# Shaping a nanobody against ribosome-binding factor A

A loop proline stood out in the binding site on bacterial ribosome-binding factor A, a protein that helps the small ribosomal subunit mature. Hydrophobic side chains flanked it, and arginines lined the nearby helices and loop. The binder was a nanobody of 125 residues.

Target sequence: MASSHRVGRVRETLMREFSDIVRGLKDPRVRFVTVVDTDVSPDLRYATMYVSVIGSEEARIGATKALQGATAYIRREVARRLPMRYVPEISVTYDETAERAARLTLLIDRANAGESTAVEDAESPS

Starting nanobody: QVQLQESGGGLVQAGGSLRLSCAASGRGFSLLDMGWFRQAPGKEREFVAAISGSGGSTKYVDSVKGRFTISRDNSKNTVYLEMNSLKPEDTAVYYCGAVFGYWGDDPEEEDYDYWGQGTQVTVSS

Folding the sequences together gives this model.
Amino acid sequence: MASSHRVGRVRETLMREFSDIVRGLKDPRVRFVTVVDTDVSPDLRYATMYVSVIGSEEARIGATKALQGATAYIRREVARRLPMRYVPEISVTYDETAERAARLTLLIDRANAGESTAVEDAESPS
Amino acid sequence: QVQLQESGGGLVQAGGSLRLSCAASGRGFSLLDMGWFRQAPGKEREFVAAISGSGGSTKYVDSVKGRFTISRDNSKNTVYLEMNSLKPEDTAVYYCGAVFGYWGDDPEEEDYDYWGQGTQVTVSS
């Protein structure tokens, strides 16, 4: 947040609009997508939508590709909804941080539930 | 994509009052920070008052504090400038400005993205 107060307000507003737009998409590949974060460049010309996807790696790849193919539509919806003079170019990125945090939480829960037998190996997490 | 139109200007005697209106077109009015600027003949356009999109924050140039009140009605897409105790030095063309996502300490003309055509206020002694 080295940016001005304006960048912060734009980022917050875009985050809400991105979430609403994605929720309204009809493509079944994006059904379990959550917009978890948004970054906006200091000149307000570029925005990155960070998404998280519930499901397999194949579902994640499909959802990300569907959203990447929809960026022109998403940008047009932003232009319709917000009184921006220049609408930023939009890119979509998968947020691995939420998936990694969920895996760490699961590992901690196993440790707190006590030790299972020593011969029972941990899972092979990816 | 935002259009602004001022109204309510006119000729008034010193000590009098006027209320300026600025109607905005388009969606998203509550997301726009709004301001009033004025330009007297031979002078640069100067800041008068500003109001945030929510209406929760206002700013005024020192020379109008206590005399002018900026307000907004988001249901009518309109911002107002109530001008009381008018002085001849308030004579100017008054402009309405709008910007998305900006709320700065020292509002300046270049901070605003959209402008109206202006309305003349003339204060005679």

All structures and outcomes here were computed, with each effect inferred by comparing predicted interfaces, and none was measured. Residues are numbered sequentially along each chain, without an antibody numbering scheme.

In the starting model, the nanobody met the target's Pro83 with Leu31 and Leu32 of CDR1 and Phe100 of CDR3. Its Asp33 and Asp113 formed salt bridges with target arginines. Each round altered the parent sequence, meaning the best design up to that point, and was compared with it. All substitutions were in the nanobody.

## Round 1: Leu32Val + Phe100Leu

Leu32 rested against the target's Pro83. Phe100 covered the target's Val10, Thr13, Leu82, Pro83 and Met84, and its backbone hydrogen-bonded to Arg6.

The variant was predicted to bind worse and was dropped. It could not be placed reliably on the target, so its contacts were unknown. Both substitutions shrank hydrophobic side chains and may have left the patch poorly covered, but their effects could not be separated.

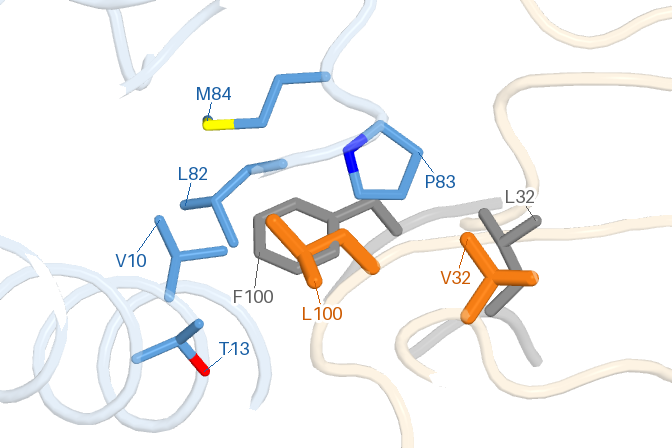
Phe100Leu + Leu32Val near target Val10, Thr13, Leu82, Pro83 and Met84, with old side chains in gray, new ones in orange and target residues in blue. Throughout, dashed lines are the polar contacts of just the one model drawn; the text counts only contacts that most of the models share.

## Round 2: Leu32Tyr + Trp103Phe

Leu32, a neighbor of the target's Pro83, was enlarged. Trp103 in CDR3, which only grazed the target's His5 and Arg9, became a smaller aromatic residue.

Computed binding went down, leaving the parent sequence in place. No dependable bound structure emerged. Tyrosine may have crowded the proline, or the tryptophan may have been supporting the shape of CDR3.

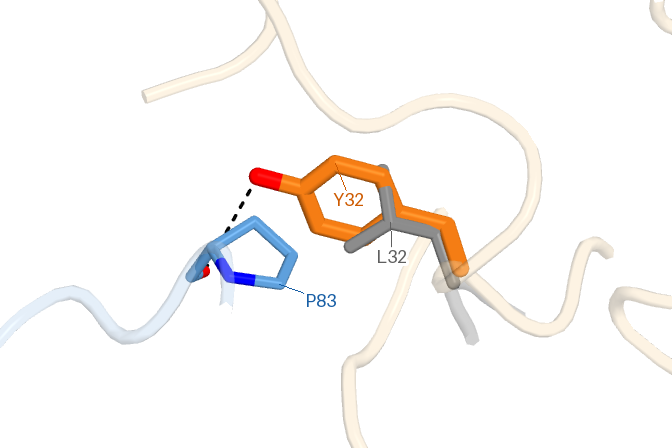
Leu32Tyr beside the target's Pro83.

## Round 3: Leu31Val + Phe100Leu

Both original residues touched the target's Pro83, and Phe100 also spanned the surface from Val10 and Thr13 to Leu82 and Met84.

This design was expected to be a weaker binder and was set aside. Its position on the target was uncertain. As in round 1, lost hydrophobic bulk was a plausible cause that could not be assigned to either residue.

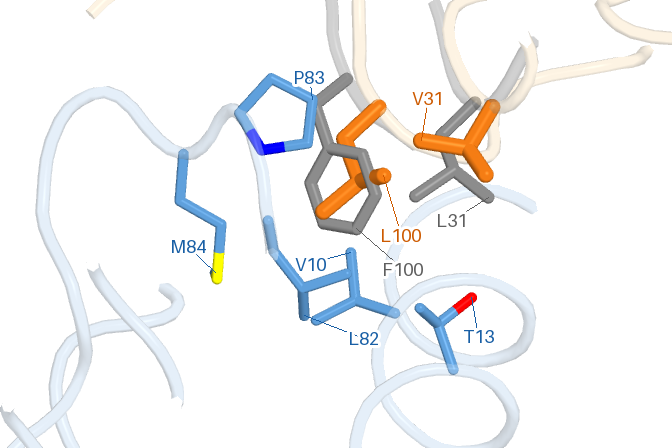
Phe100Leu + Leu31Val with target Val10, Thr13, Leu82, Pro83 and Met84.

## Round 4: Asp113Thr

Asp113 in CDR3 formed salt bridges with the target's Arg6 and Arg85 and lay against the latter.

The substitution was predicted to be harmful and was not kept. The model gave no trustworthy arrangement of the complex. Threonine can form hydrogen bonds but carries no charge, so the lost attraction to the arginines may have mattered.

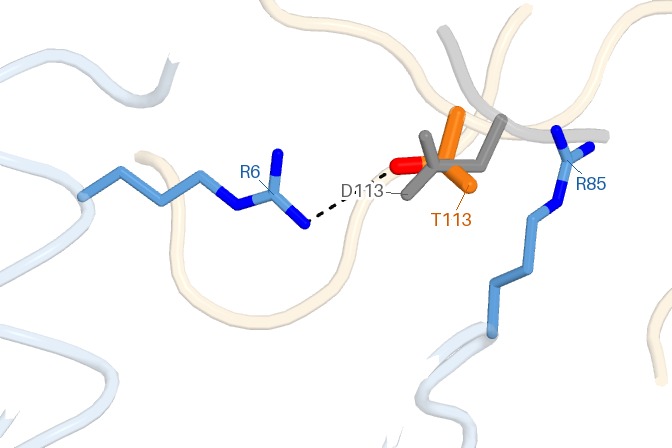
Asp113Thr near the target's Arg6 and Arg85.

## Round 5: Leu31Val

Leu31, which leaned on the target's Pro83, was now changed alone.

Computed binding fell, and the parent sequence stayed. Again the binding geometry was unresolved. Valine is shorter than leucine and branches closer to the backbone, so it may have failed to reach the proline or disturbed CDR1. Even a conservative exchange can matter at a contact.

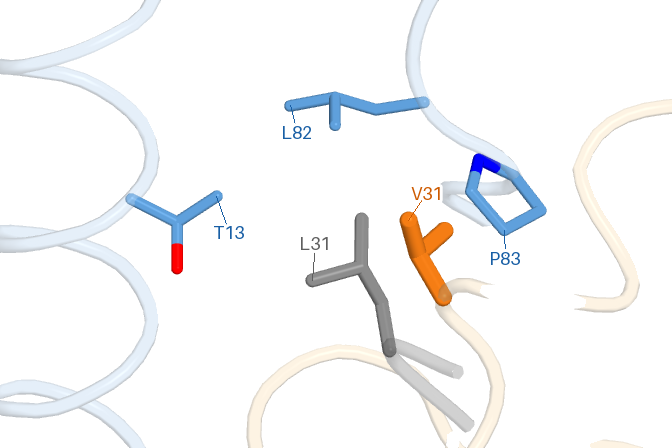
Leu31Val with the target's Thr13, Leu82 and Pro83.

## Round 6: Phe100Leu + Trp103Tyr

Phe100 lay across the target's hydrophobic patch around Pro83, while Trp103 made only glancing contact with the target's His5 and Arg9.

The pair was predicted to bind worse and was discarded, with no reliable model of its contacts. Every variant containing Phe100Leu had now lost ground. That suggested a need for the broad aromatic ring, although a second substitution had always been present.

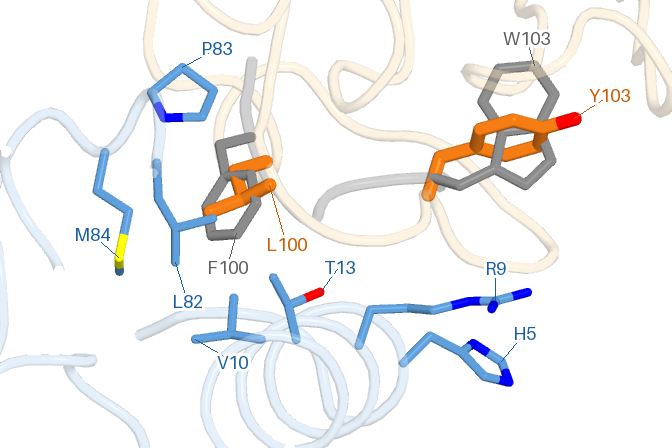
Phe100Leu + Trp103Tyr with target His5, Arg9, Val10, Thr13, Leu82, Pro83 and Met84.

## Round 7: Asp113Leu

Asp113, the salt-bridge partner of the target's Arg6 and Arg85, was exchanged for a nonpolar residue of similar shape.

A weaker binder was expected, so aspartate remained. The nanobody's placement was again doubtful. Neither polar threonine nor hydrophobic leucine had stood in for aspartate, which pointed to a role for the carboxylate in this starting design.

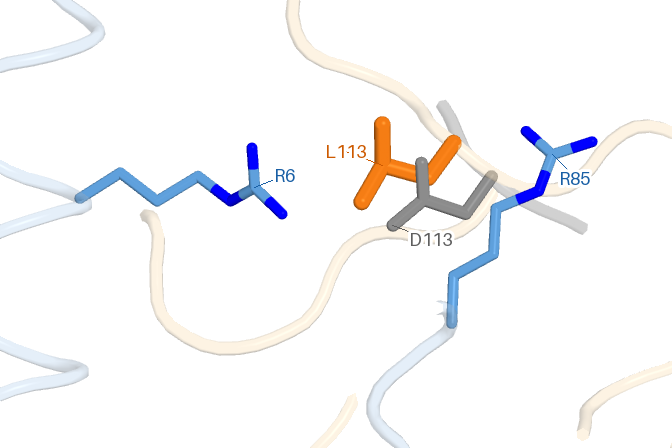
Asp113Leu beside the target's Arg6 and Arg85.

## Round 8: Gly101Leu

Gly101 in CDR3 had no side chain and only brushed the target's Arg6, Arg9 and Val10.

The variant was predicted to bind far better and became the parent sequence. Leu101 nestled against the target's Arg9, Val10 and Thr13, and its backbone hydrogen-bonded to Arg6. It probably filled vacant space along the helix, where the carbon chain of an arginine also offers nonpolar surface. Replacing glycine may have steadied the loop as well. Elsewhere, the nanobody's Phe100 lost contact with Thr13, and its Arg27 came close to the like-charged target Arg80.

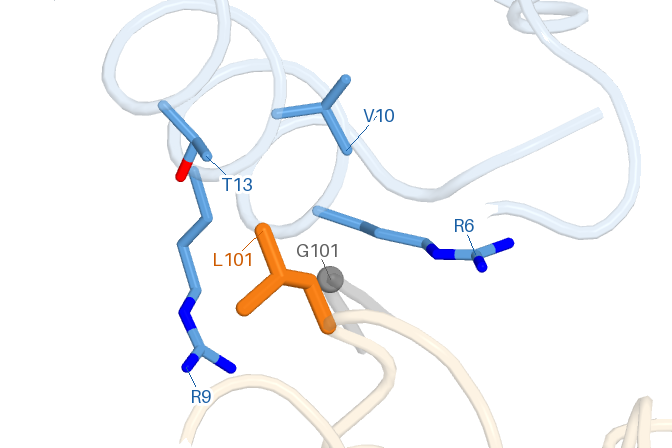
Gly101Leu with the target's Arg6, Arg9, Val10 and Thr13.

## Round 9: Phe100Val + Asp113Tyr

In the new parent sequence, Phe100 contacted the target's Val10, Leu82, Pro83 and Met84 and kept its backbone bond to Arg6. Asp113 lay against the target's Arg85, now without salt bridges.

Computed binding dropped sharply, and the pair was rejected. No credible complex was obtained. A small valine may have uncovered the hydrophobic patch, or a bulky tyrosine may have crowded Arg85.

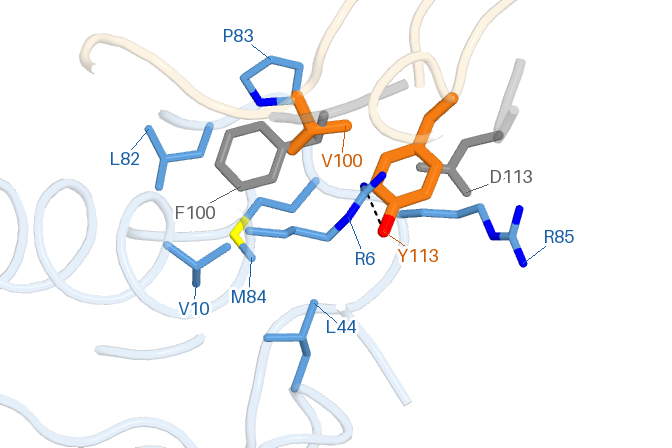
Phe100Val + Asp113Tyr with target residues including Arg6, Val10, Leu82, Pro83, Met84 and Arg85.

## Round 10: Leu32Arg

Leu32, still touching the target's Pro83, was replaced by a long, positively charged residue.

This was predicted to be very harmful, and leucine was retained. The model could not settle on how the variant bound. Arginine probably suited neither the nonpolar contact nor its positive surroundings. Together with the paired valine and tyrosine variants, the result suggested that both size and hydrophobicity mattered here.

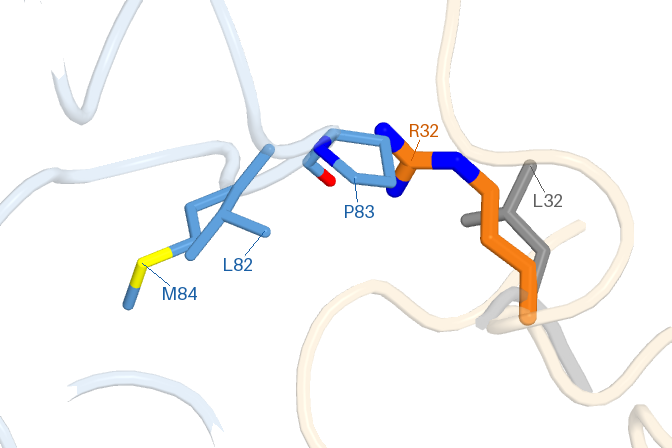
Leu32Arg, laid onto the parent sequence's pose, near target Leu82, Pro83 and Met84.

## Round 11: Arg27Glu + Tyr114Phe

Arg27 in CDR1 sat near the positive charge of the target's Arg80. Tyr114 in CDR3 hydrogen-bonded to the backbone of the target's Pro83.

The design was expected to be a stronger binder, and both substitutions were carried forward. Glu27 lay against the target's Arg80 and Arg81, while Phe114 gave up the hydrogen bond and rested on Pro83 and Arg85. Relief of charge repulsion and better ring packing were both possible explanations, and this round could not distinguish them.

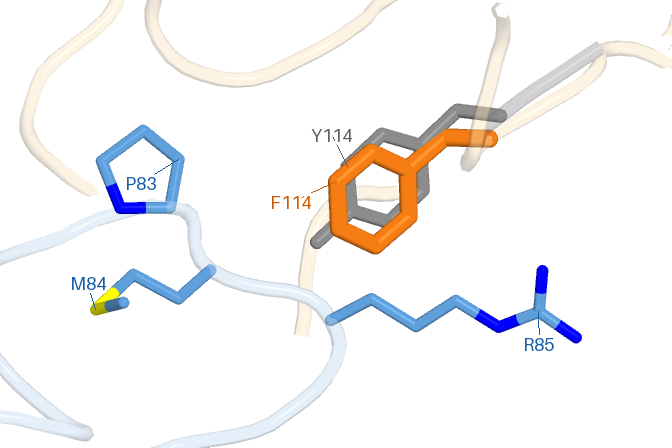
Tyr114Phe with the target's Pro83, Met84 and Arg85.

## Round 12: Tyr102Asn

Tyr102 in CDR3 lay against the target's Arg6.

Computed binding went up, making this the new parent sequence. Asn102 touched the same arginine, so the contacts did not explain the gain. A small polar side chain may simply have suited this part of the loop better.

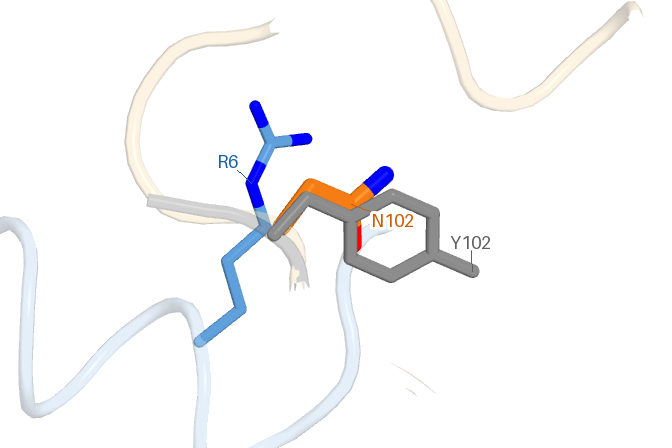
Tyr102Asn beside the target's Arg6.

## Round 13: Leu101Asp

Leu101 sat against the target's Arg9 and Val10, with a backbone hydrogen bond to Arg6.

The variant was predicted to bind much worse and was abandoned. Asp101 kept the bond to Arg6 and gained a salt bridge and a backbone hydrogen bond with Arg9, but it lost Val10. The nanobody's Glu27 also traded contact with the target's Arg81 for a salt bridge with Arg80. The added polar interactions apparently could not repay the lost hydrophobic packing and the cost of stripping water from a carboxylate.

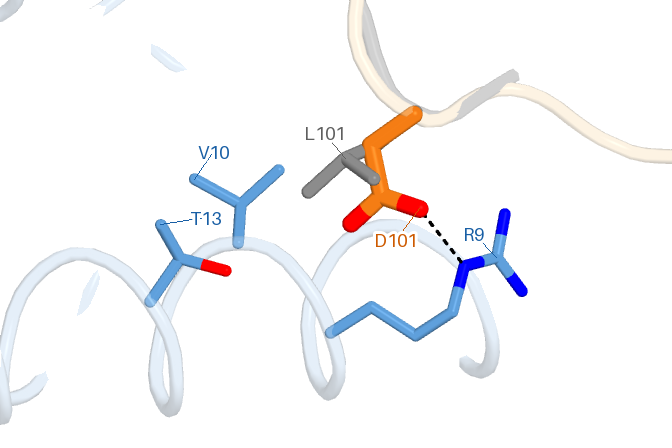
Leu101Asp with the target's Arg9, Val10 and Thr13.

## Round 14: Glu27Arg

Glu27, in contact with the target's Arg81, was returned to its original identity.

The reversal was predicted to be harmless but no help, so the parent sequence kept glutamate. Arg27 again approached the target's Arg80, evidently at little cost, perhaps because water screened the charges. This suggested that Tyr114Phe had supplied the gain in round 11, although position 102 had changed in between.

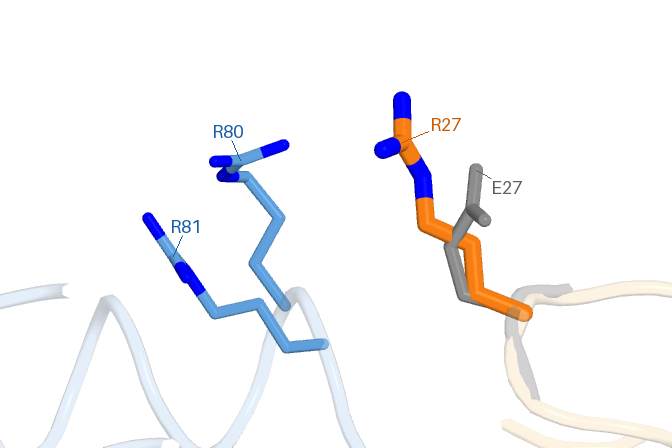
Glu27Arg near the target's Arg80 and Arg81.

## Round 15: Leu101Phe

Leu101, lying on the target's Arg9 and Val10, was replaced by a larger hydrophobic residue.

A far weaker binder was expected, and leucine stayed. Phe101 preserved those contacts and the backbone bond to Arg6, and also reached Thr13, so missing contacts did not account for the loss. The rigid ring may have fitted awkwardly. Seen beside glycine and aspartate, it implied a space suited to a medium-sized aliphatic side chain.

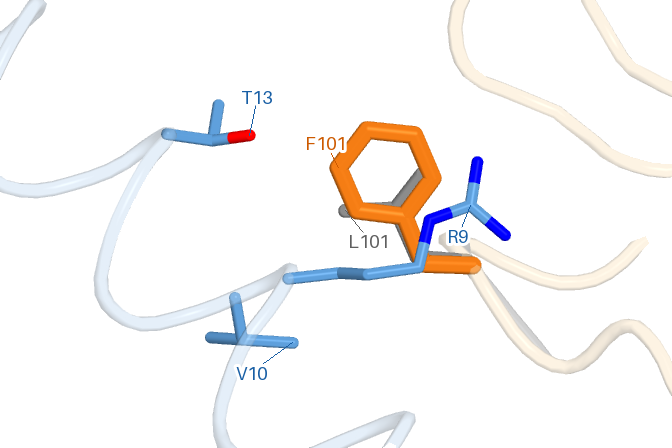
Leu101Phe with the target's Arg9, Val10 and Thr13.

## Round 16: Gly28Trp + Leu32Tyr

Gly28 in CDR1 skimmed the target's Arg81 and Pro83, and Leu32 rested on that proline.

Computed binding declined steeply, and neither substitution was kept. The bound arrangement was too uncertain to interpret. The large rings may have overfilled the space or reshaped CDR1, with neither one individually to blame on this evidence.

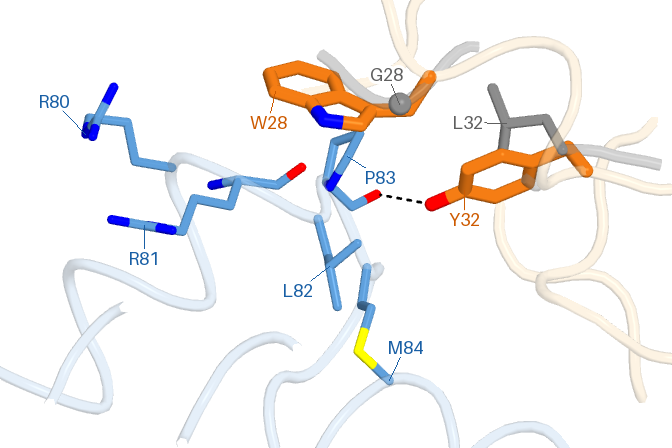
Gly28Trp + Leu32Tyr with the target's Arg80, Arg81, Leu82, Pro83 and Met84.

## The resulting design

The best design came from round 12 and carried Arg27Glu + Gly101Leu + Tyr102Asn + Tyr114Phe. It was predicted to bind far better than the starting nanobody, and its interface was modelled with confidence.

Final nanobody: QVQLQESGGGLVQAGGSLRLSCAASGEGFSLLDMGWFRQAPGKEREFVAAISGSGGSTKYVDSVKGRFTISRDNSKNTVYLEMNSLKPEDTAVYYCGAVFLNWGDDPEEEDYDFWGQGTQVTVSS

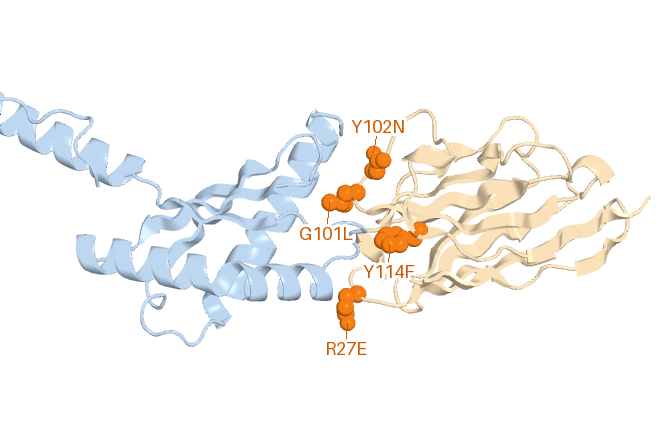
The whole final complex, with the target in pale blue, the nanobody in pale orange and the side chains that differ from the start as orange spheres.

## What this target wanted from a binder

The predictions favored hydrophobic cover around the target's Pro83, supplied by the nanobody's Leu31, Leu32, Phe100 and Phe114, with Val2 alongside. Phe100 bridged the target's loop and helix, though its importance was inferred only from its contacts and from paired substitutions. The clearest preference was for leucine at nanobody position 101, against the target's Arg9 and Val10, where glycine, aspartate and phenylalanine were all predicted to bind far worse.

Among polar residues, the models favored asparagine over tyrosine at nanobody position 102, beside the target's Arg6, and aspartate at 113, beside Arg85. Position 27 accepted either charge. Despite the site's many arginines, the final model relied on packing and backbone hydrogen bonds, without salt bridges. The predictions argued against shortening Leu31, placing a positive charge at 32, adding bulky rings to CDR1, or giving up a well-fitted hydrophobic contact to gain a charge pair.